# Fitting an antibody Fv to an anti-sigma F factor antagonist

This site posed a problem of mixed chemistry: a binder had to cover hydrophobic side chains and exposed backbone while accommodating the many carboxylates around them. The target was the anti-sigma F factor antagonist from Oscillospiraceae. All structures and changes in binding came from computation, and none was checked by experiment.

Target sequence: MEISVLIKNKTLIVSLTGELDHHSAKEVKDMVEEVIKNRGVKNLIFDFSKLSFMDSSGIGVVIGRYKLITAMGGNVAIVSCSRNIDRLLKMSGITKLIATYDSLKGALKTIQEEIS

Starting Fv: VH: QVQLQQSDAELVKPGASVKISCKASGYTFEYYAMHWAKQKPEQGLEWIGYIFPIVDRTKYNEKFKGKATLTADKSSSTAYMQLNSLTSEDSAVYFCKRADGDHWGQGTTLTVSS VL: DIQMTQSPASLSVSVGETVTITCRASENIFNALAWYQQKQGKSPQLLVYAASKLADGVPSRFSGSGSGTQYSLKINSLQSEDFGSYYCQHNYGESYTFGGGTRLEIK

Backbone model:
């Protein structure tokens, strides 16, 4: 699993390549939380376009960061291009809380419009 | 253009320490982990560890815990690897590599000689 | 830690031949596997990522395949510039282990 970040207009984009499961969930949680705390981030985008696998530990990371960001008055979005990931997001109930997009461009456009 | 410029070759005595640098340019340094690898002459690559500069998070191959210490200076966009208690087994070429994609430093040759 | 076993360790072949190099992981790595080429005296260069995806600028005579614990790199119609060393590396979880390497020599 590899993580990269991008901060644009107080929006943190976290890009994951590989897996978000019980082997990697704690690292992702701790890293994202530390960036939010230290960098004045208001909004969060999970970019799952390169994510190949996610389990219930990954669902917990998403929900926990959603609660943190919304408590601060911010918004969360997810980018997903995989049928398997989309199915997991829907079955977990995440799609009832968090908008999903098929591109990072679409997610950024919506989240930045909601900020202003 | 992403570029990783490593420090020059080192010749050191057994028992010494050395600090190898990897200066990054052409991207936002703190947004990507920096990996390090070891390659002895005519042998394979070994992963040493990484540092993620935005949070100063390190991860090490267990084999290199206590041997290698990874640090990063965000203000100079430079990653460092310190190798301690050098022996002839530490003589190798050391590479830095940015996570995500195919961005390698040119390598730094370390020779540990009495 | 996940062990990576790469074979063969060396191979002597002629230009125009087809080669297959294999990597076996000690447990499932869910296609989290890369292939690198390294020419003598140079840094490694990425050929394949995610087991089967060709890196930009890599000739189509290279292909990666496999799943689970078994992965392969195939070079069709070997060219003179393809000799050198080849390494697999898994990047599953929090470790990034290389295979032992394959030295490809031109006969």
């Amino acid at each position: 699993m590899e993580i990269s970040v991008l901060i644009k207009n107080k929006t943190l984009i976290v890009s994951l390549t590989g897996e978000l499961d019980h082997h990697s969930a704690k690292e992702v949680k701790d890293m994202v939380e530390e960036v939010i705390k230290n960098r004045g981030v208001k909004n969060l985008i999970f970019d799952f376009s390169k994510l190949s696998f996610m389990d219930s530990s990954g669902i917990g990371v998403v929900i926990g960061r959603y609660k943190l960001i919304t408590a601060m008055g911010g918004n969360v979005a997810i980018v997903s291009c995989s049928r398997n990931i989309d199915r997991l997001l829907k079955m977990s109930g995440i799609t009832k809380l968090i908008a999903t997009y098929d591109s990072l461009k679409g997610a950024l456009k919506t989240i930045q419009e909601e900020i202003s | 253009q992403v570029q990783l410029q490593q420090s020059d070759a080192e010749l050191v005595k057994p028992g010494a320490s050395v600090k190898i640098s990897c200066k990054a340019s052409g991207y936002t340094f703190e947004y990507y982990a920096m990996h390090w690898a070891k390659q002895k002459p005519e042998q394979g690559l070994e992963w040493i560890g990484y540092i993620f500069p935005i949070v100063d998070r390190t991860k090490y191959n267990e084999k290199f815990k206590g041997k290698a210490t990874l640090t990063a200076d965000k203000s100079s966009s430079t990653a460092y690897m310190q190798l301690n208690s050098l022996t002839s087994e530490d003589s190798a070429v050391y590479f830095c590599k940015r996570a995500d994609g195919d961005h390698w430093g040119q390598g730094t040759t370390l020779t540990v000689s009495s | 830690d996940i062990q990576m076993t790469q074979s063969p360790a060396s191979l002597s072949v002629s230009v125009g031949e087809t080669v297959t190099i294999t990597c076996r992981a000690s447990e499932n790595i869910f296609n989290a596997l890369a292939w690198y080429q390294q020419k003598q005296g140079k840094s490694p260069q990425l050929l394949v990522y995610a087991a089967s995806k060709l890196a930009d600028g890599v000739p189509s005579r290279f292909s990666g395949s496999g799943s689970g614990t078994q992965y392969s790199l195939k070079i069709n119609s070997l060219q003179s510039e393809d000799f050198g060393s080849y390494y697999c590396q898994h990047n599953y979880g929090e470790s990034y282990t290389f295979g032992g390497g394959t030295r490809l020599e031109i006969k």

Numbering is sequential along each chain. Binder residues are marked VH or VL, and unmarked residues belong to the target. The starting Fv was the first running best.

## 1. VH Asp100 and VL Tyr92

The predicted effect of leucine in place of VH Asp100, with lysine in place of VL Tyr92, was neutral, and neither was kept. In CDR-H3, leucine gave up a salt bridge to Lys50 but removed a negative charge beside Glu2 and packed against Glu2, Ile3, Ser4 and Thr17. In CDR-L3, lysine still touched Glu19 but lost Asp21 and His23. Gains and losses may have cancelled.

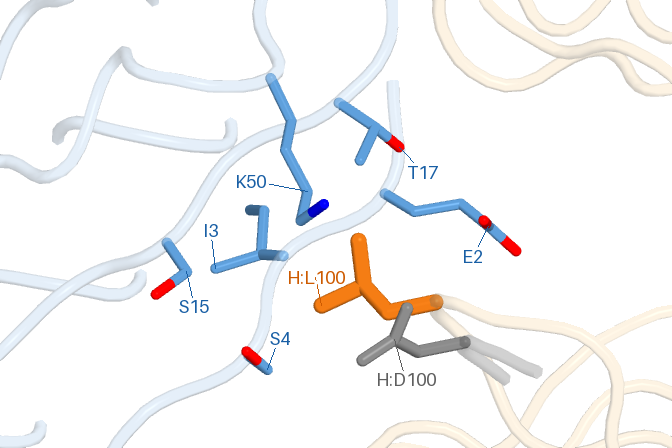
Leucine in place of VH Asp100 near Glu2, Ser4, Thr17 and Lys50, with the old side chain gray, the new orange and target residues blue. Only one of the repeated predictions is pictured each time, with dashes for its possible hydrogen bonds; only those that persist from model to model count as bonds in the text.

## 2. VH Ile54

With histidine in place of VH Ile54, the modelled hold loosened sharply. This CDR-H2 isoleucine had nestled against Val5, Val35 and Arg39, and the variant could not be placed reliably. A polar ring probably suited that largely hydrophobic patch poorly.

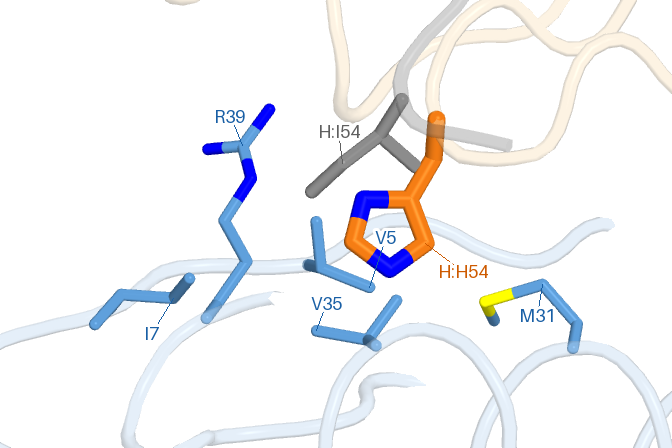
Histidine in place of VH Ile54, overlaid on the earlier pose near Val5, Val35 and Arg39.

## 3. VH Ala33 and VL Glu94

For glutamate in place of VH Ala33 and glutamine in place of VL Glu94, the forecast was much weaker binding. The CDR-H1 alanine had made no steady contact, while VL Glu94 had sat near the like-charged Glu27. No dependable pose emerged. Adding a carboxylate to face an acidic site may have outweighed removing one, though the swaps were not separated.

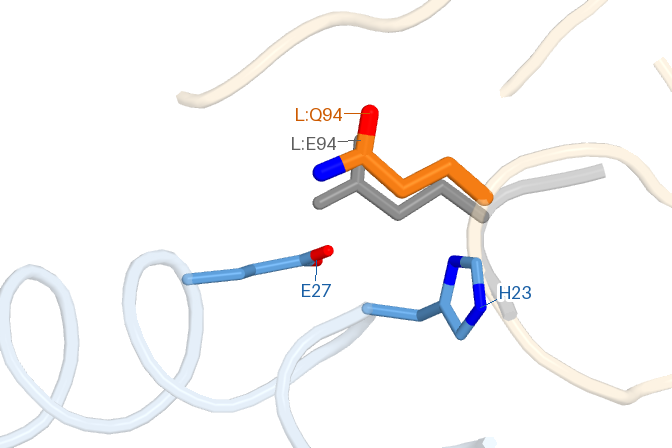
Glutamine in place of VL Glu94, overlaid on the earlier pose near His23 and Glu27.

## 4. VH Glu30

The design with tyrosine in place of VH Glu30 was predicted to bind far worse. The CDR-H1 glutamate had formed a salt bridge with Arg39, which a neutral ring could not replace, and the binder's position became uncertain.

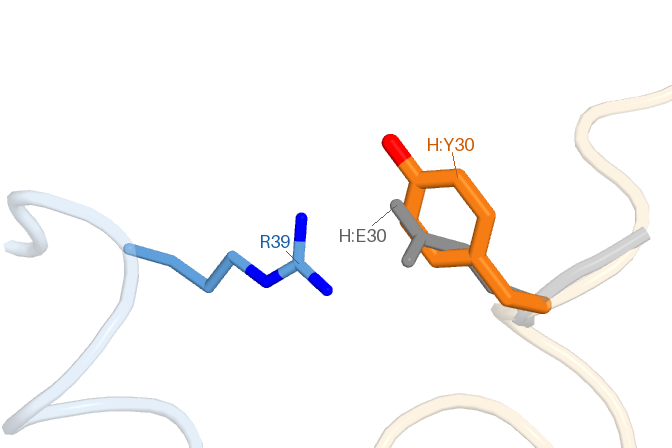
Tyrosine in place of VH Glu30, beside Arg39.

## 5. VH Glu30

The computed effect of aspartate in place of VH Glu30 was a large reduction in binding, again without a trustworthy pose. Aspartate kept the charge but was a methylene shorter, suggesting that pairing with Arg39 also required reach.

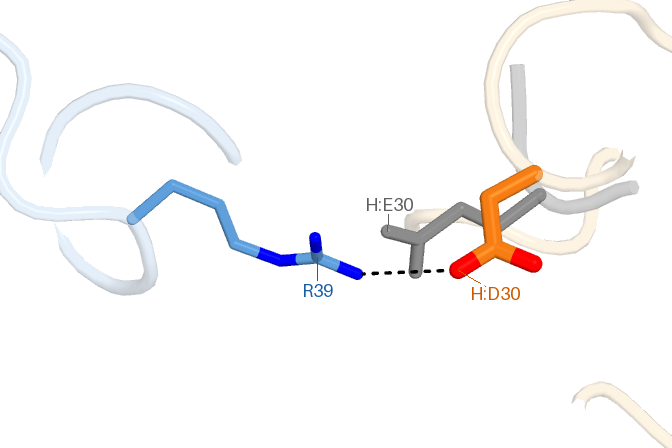
Aspartate in place of VH Glu30, beside Arg39.

## 6. VH Ile54

Once aspartate stood in place of VH Ile54, the predicted grip weakened greatly. The model found no settled arrangement, despite Arg39 being a possible partner. Together with the histidine result, this suggested that Val5 and Val35 needed a nonpolar neighbour.

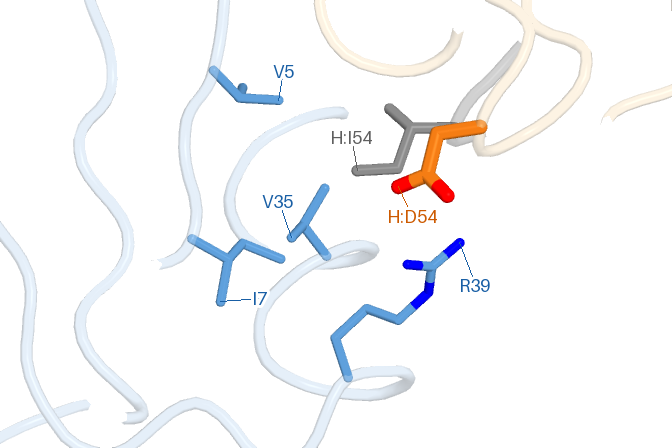
Aspartate in place of VH Ile54, overlaid on the earlier pose near Val5, Val35 and Arg39.

## 7. VH Arg57

Asparagine in place of VH Arg57 meant weaker expected binding. The CDR-H2 arginine had lain against Glu27 and formed a salt bridge with it, whereas the short, neutral amide only grazed it. A new salt bridge from VH Lys97 to Glu2 apparently did not compensate.

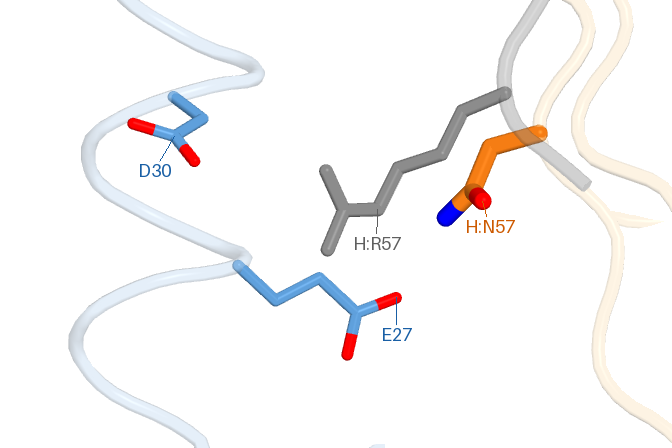
Asparagine in place of VH Arg57, near Glu27 and Asp30.

## 8. VL Phe30

The design with histidine in place of VL Phe30 was predicted to bind better and became the running best. The CDR-L1 phenylalanine had only brushed Ser52. Histidine packed against Phe53 and made a backbone hydrogen bond to Ser52, so the smaller ring perhaps let the loop settle closer.

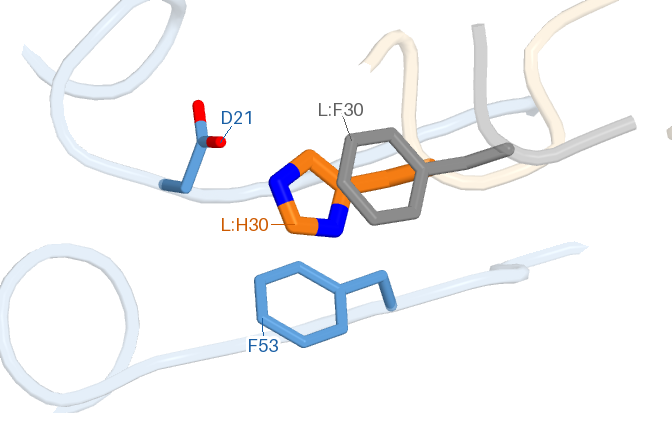
Histidine in place of VL Phe30, near Asp21 and Phe53.

## 9. VH Tyr31 and VL Tyr92

Leucine in place of VH Tyr31, with phenylalanine in place of VL Tyr92, greatly reduced predicted binding and left the pose unresolved. VH Tyr31 had covered Val5, Leu6 and Ile7 while pairing its backbone with that of Val5. VL Tyr92 had hydrogen-bonded to Asp21 and His23. Either the lost ring or the lost hydroxyl could have been responsible.

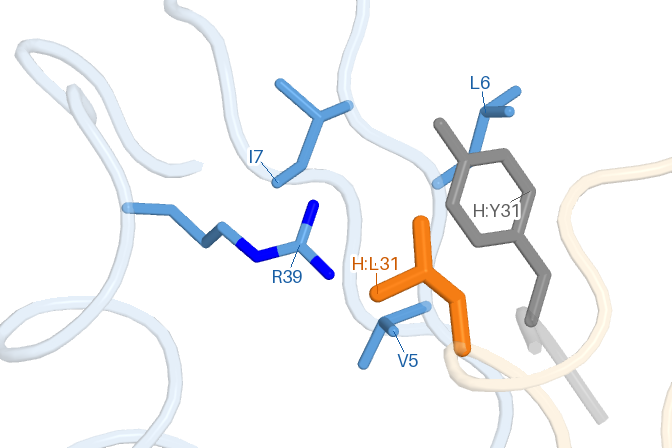
Leucine in place of VH Tyr31, near Val5, Leu6 and Ile7.

## 10. VL Ala32 and VL Gly93

Given lysine in place of VL Ala32 and tyrosine in place of VL Gly93, the modelled hold slackened severely. The alanine had lightly touched Glu19 and Ser52, and the glycine backbone had hydrogen-bonded to Glu19. No credible complex formed, possibly because one or both larger side chains lacked room.

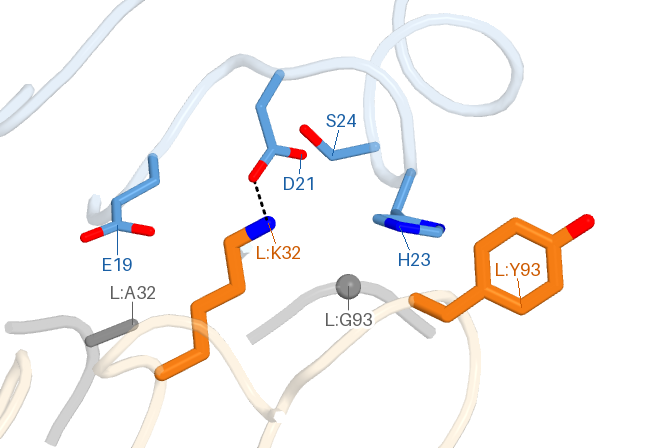
Lysine in place of VL Ala32 and tyrosine in place of VL Gly93, near Glu19, Asp21 and His23.

## 11. VH His35 and VL Lys53

For valine in place of VH His35 and tyrosine in place of VL Lys53, the prediction was much poorer binding, with no reliable placement. The original residues had only skimmed Glu2 and Ser49, respectively, so the contacts did not explain the loss.

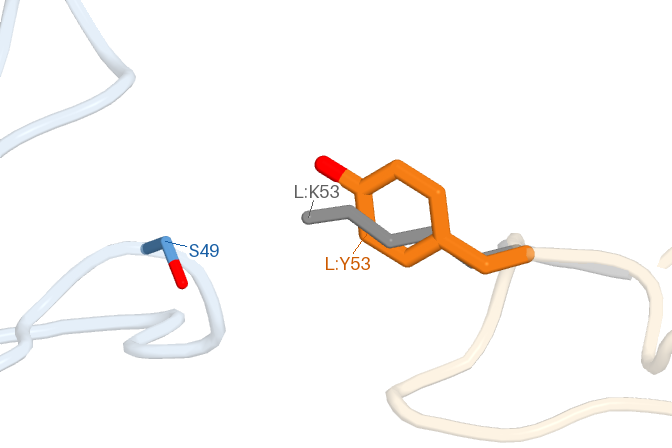
Tyrosine in place of VL Lys53, overlaid on the earlier pose near Ser49.

## 12. VH Tyr50

The design with tryptophan in place of VH Tyr50 was predicted to bind far better and became the running best. This CDR-H2 position traded a hydrogen bond to Glu27 for packing against it. Glu27 gained a salt bridge with VH Lys59, and VL Asn91 hydrogen-bonded to Glu2. The broad indole may have supported the glutamate while leaving its carboxylate free for lysine.

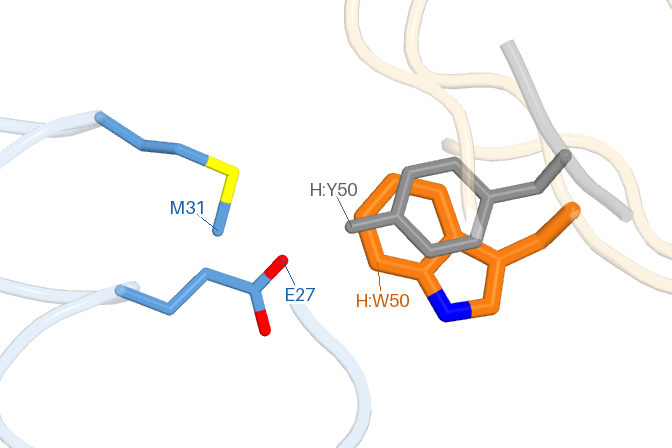
Tryptophan in place of VH Tyr50, near Glu27 and Met31.

## 13. VL Tyr92

The computed effect of lysine in place of VL Tyr92, now alone, was weaker binding. Contact with Glu19 survived, but packing and hydrogen bonds with Asp21 and His23 vanished, and new VH contacts did not make up for them. This loop seemed to prefer a phenol to a positive charge, hinting that VH Leu100 had offset the loss in design 1.

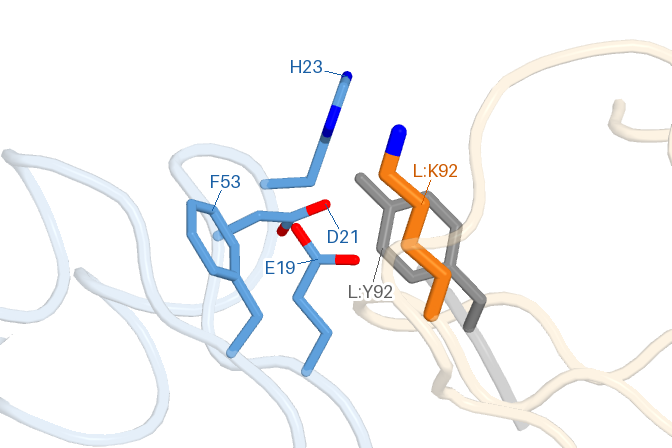
Lysine in place of VL Tyr92, near Glu19, Asp21 and His23.

## 14. VH Trp50 and VH Ala99

With tyrosine in place of VH Trp50 and serine in place of VH Ala99, the predicted hold weakened greatly. Tyrosine regained its hydrogen bond to Glu27, and serine bonded to Glu2, which the alanine had scarcely touched. However, VL Asn91 lost Glu2, and VL Ala32 lost Gly18 and Ser52. Given design 12, removing tryptophan was the likelier cause.

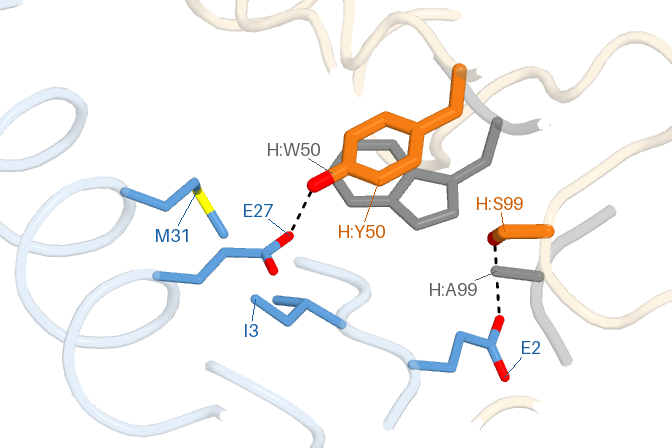
Tyrosine in place of VH Trp50 and serine in place of VH Ala99, near Glu2, Ile3 and Glu27.

## 15. VL Asn31 and VL Tyr49

Aspartate in place of VL Asn31, with lysine in place of VL Tyr49, brought much weaker expected binding. Aspartate, like asparagine, merely brushed Ser52. The framework tyrosine had packed against Lys50, whereas lysine set one positive charge beside another. That repulsion was a plausible cause, and VL Ala32 also lost Gly18 and Ser52.

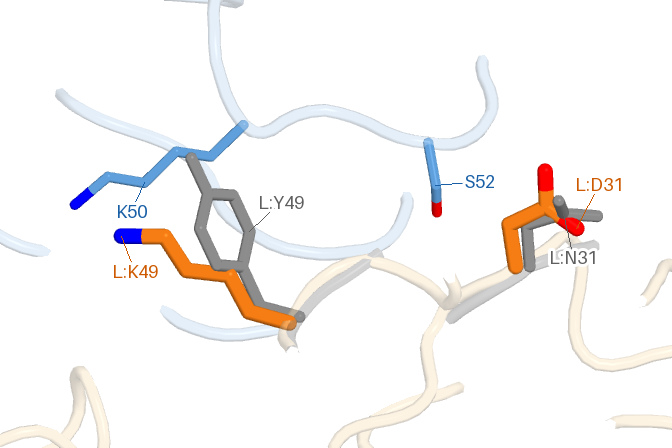
Aspartate in place of VL Asn31 and lysine in place of VL Tyr49, near Lys50 and Ser52.

## 16. VL Tyr96

The design with arginine in place of VL Tyr96 was predicted to bind far worse. Arginine kept the hydrogen bond to the Met1 backbone and added a salt bridge to Glu2, but lost the ring's packing on Met1. VH Ile54 also lost Val5, and VH Lys59 lost Glu27, suggesting that the new charge pair disturbed the wider fit.

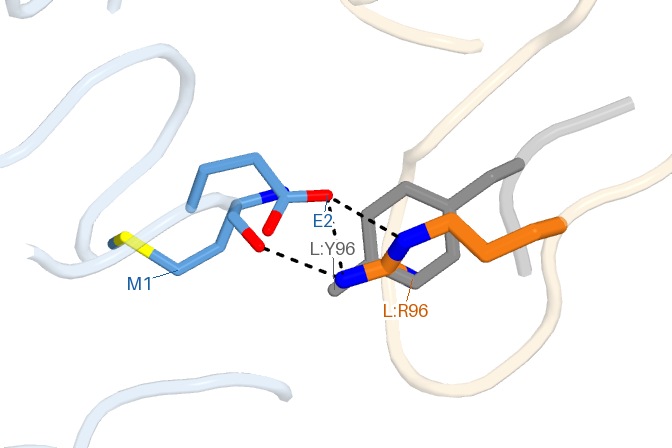
Arginine in place of VL Tyr96, near Met1 and Glu2.

## 17. VH Ala33 and VH Asp100

Glutamine in place of VH Ala33, with asparagine in place of VH Asp100, improved predicted binding, and both were kept. The old residues had made only glancing contact with Ile3 and Glu2, respectively. Glutamine packed against both and hydrogen-bonded to the Ile3 backbone. Asparagine bonded to Ser4, Thr17 and the Ser15 backbone, with backbone bonds to Glu2 and Lys50. Neutral amides plausibly suited these strands by bonding without repelling Glu2, but neither swap was tested alone.

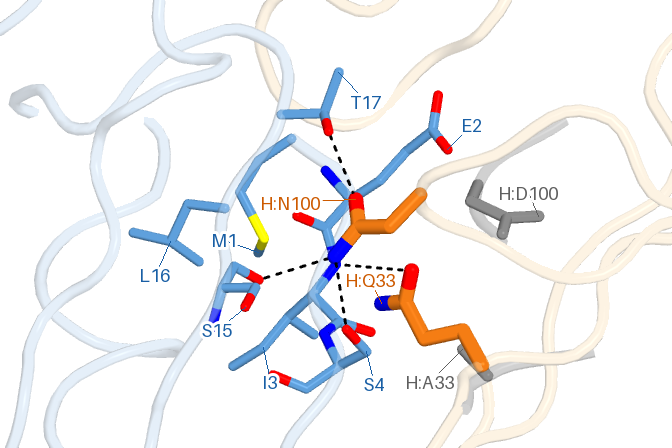
Glutamine in place of VH Ala33 and asparagine in place of VH Asp100, near Glu2, Ile3, Ser4, Ser15 and Thr17.

## What the target wanted

Design 17 was the best overall, carrying VL His30 and VH Gln33, Trp50 and Asn100. It had a confidently modelled interface and far better predicted binding than the start.

Final Fv: VH: QVQLQQSDAELVKPGASVKISCKASGYTFEYYQMHWAKQKPEQGLEWIGWIFPIVDRTKYNEKFKGKATLTADKSSSTAYMQLNSLTSEDSAVYFCKRANGDHWGQGTTLTVSS VL: DIQMTQSPASLSVSVGETVTITCRASENIHNALAWYQQKQGKSPQLLVYAASKLADGVPSRFSGSGSGTQYSLKINSLQSEDFGSYYCQHNYGESYTFGGGTRLEIK

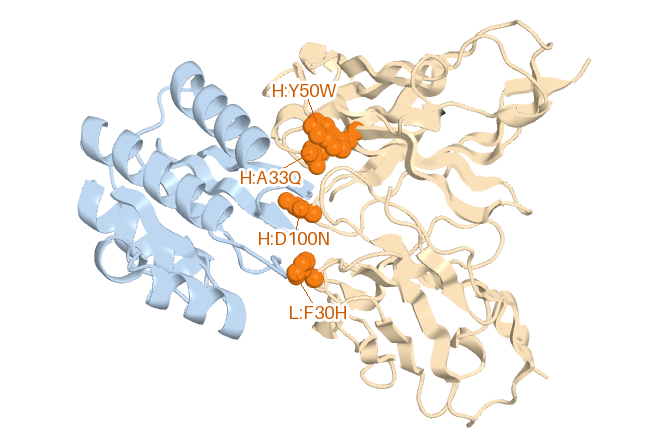
The final complex, with the target pale blue, the binder pale orange and side chains changed from the start as orange spheres.

Along the target's first strand, the predictions favored neutral amides at VH 33 and 100, taken as a pair, and tyrosine at VL 96 against Met1. The best design also retained VH Tyr31 over Val5 to Ile7. At the helix, they favored hydrophobic VH Ile54 against Val35, the full reach of VH Glu30 toward Arg39, and VH Trp50 against Glu27. Long basic side chains met the acids there, with VH Lys59 pairing with Glu27 and VH Arg57 finally with Glu34. At the loops, they favored VL Tyr92 for Asp21 and His23, and VL His30 against Phe53.

The predictions disfavored polar residues at VH 54 and trading VL Tyr92 or Tyr96 for a positive charge, even beside an acid. Less certainly, since the swaps came in pairs, they argued against an acid at VH 33, bulk at VL 32 and 93, and lysine facing the target's Lys50.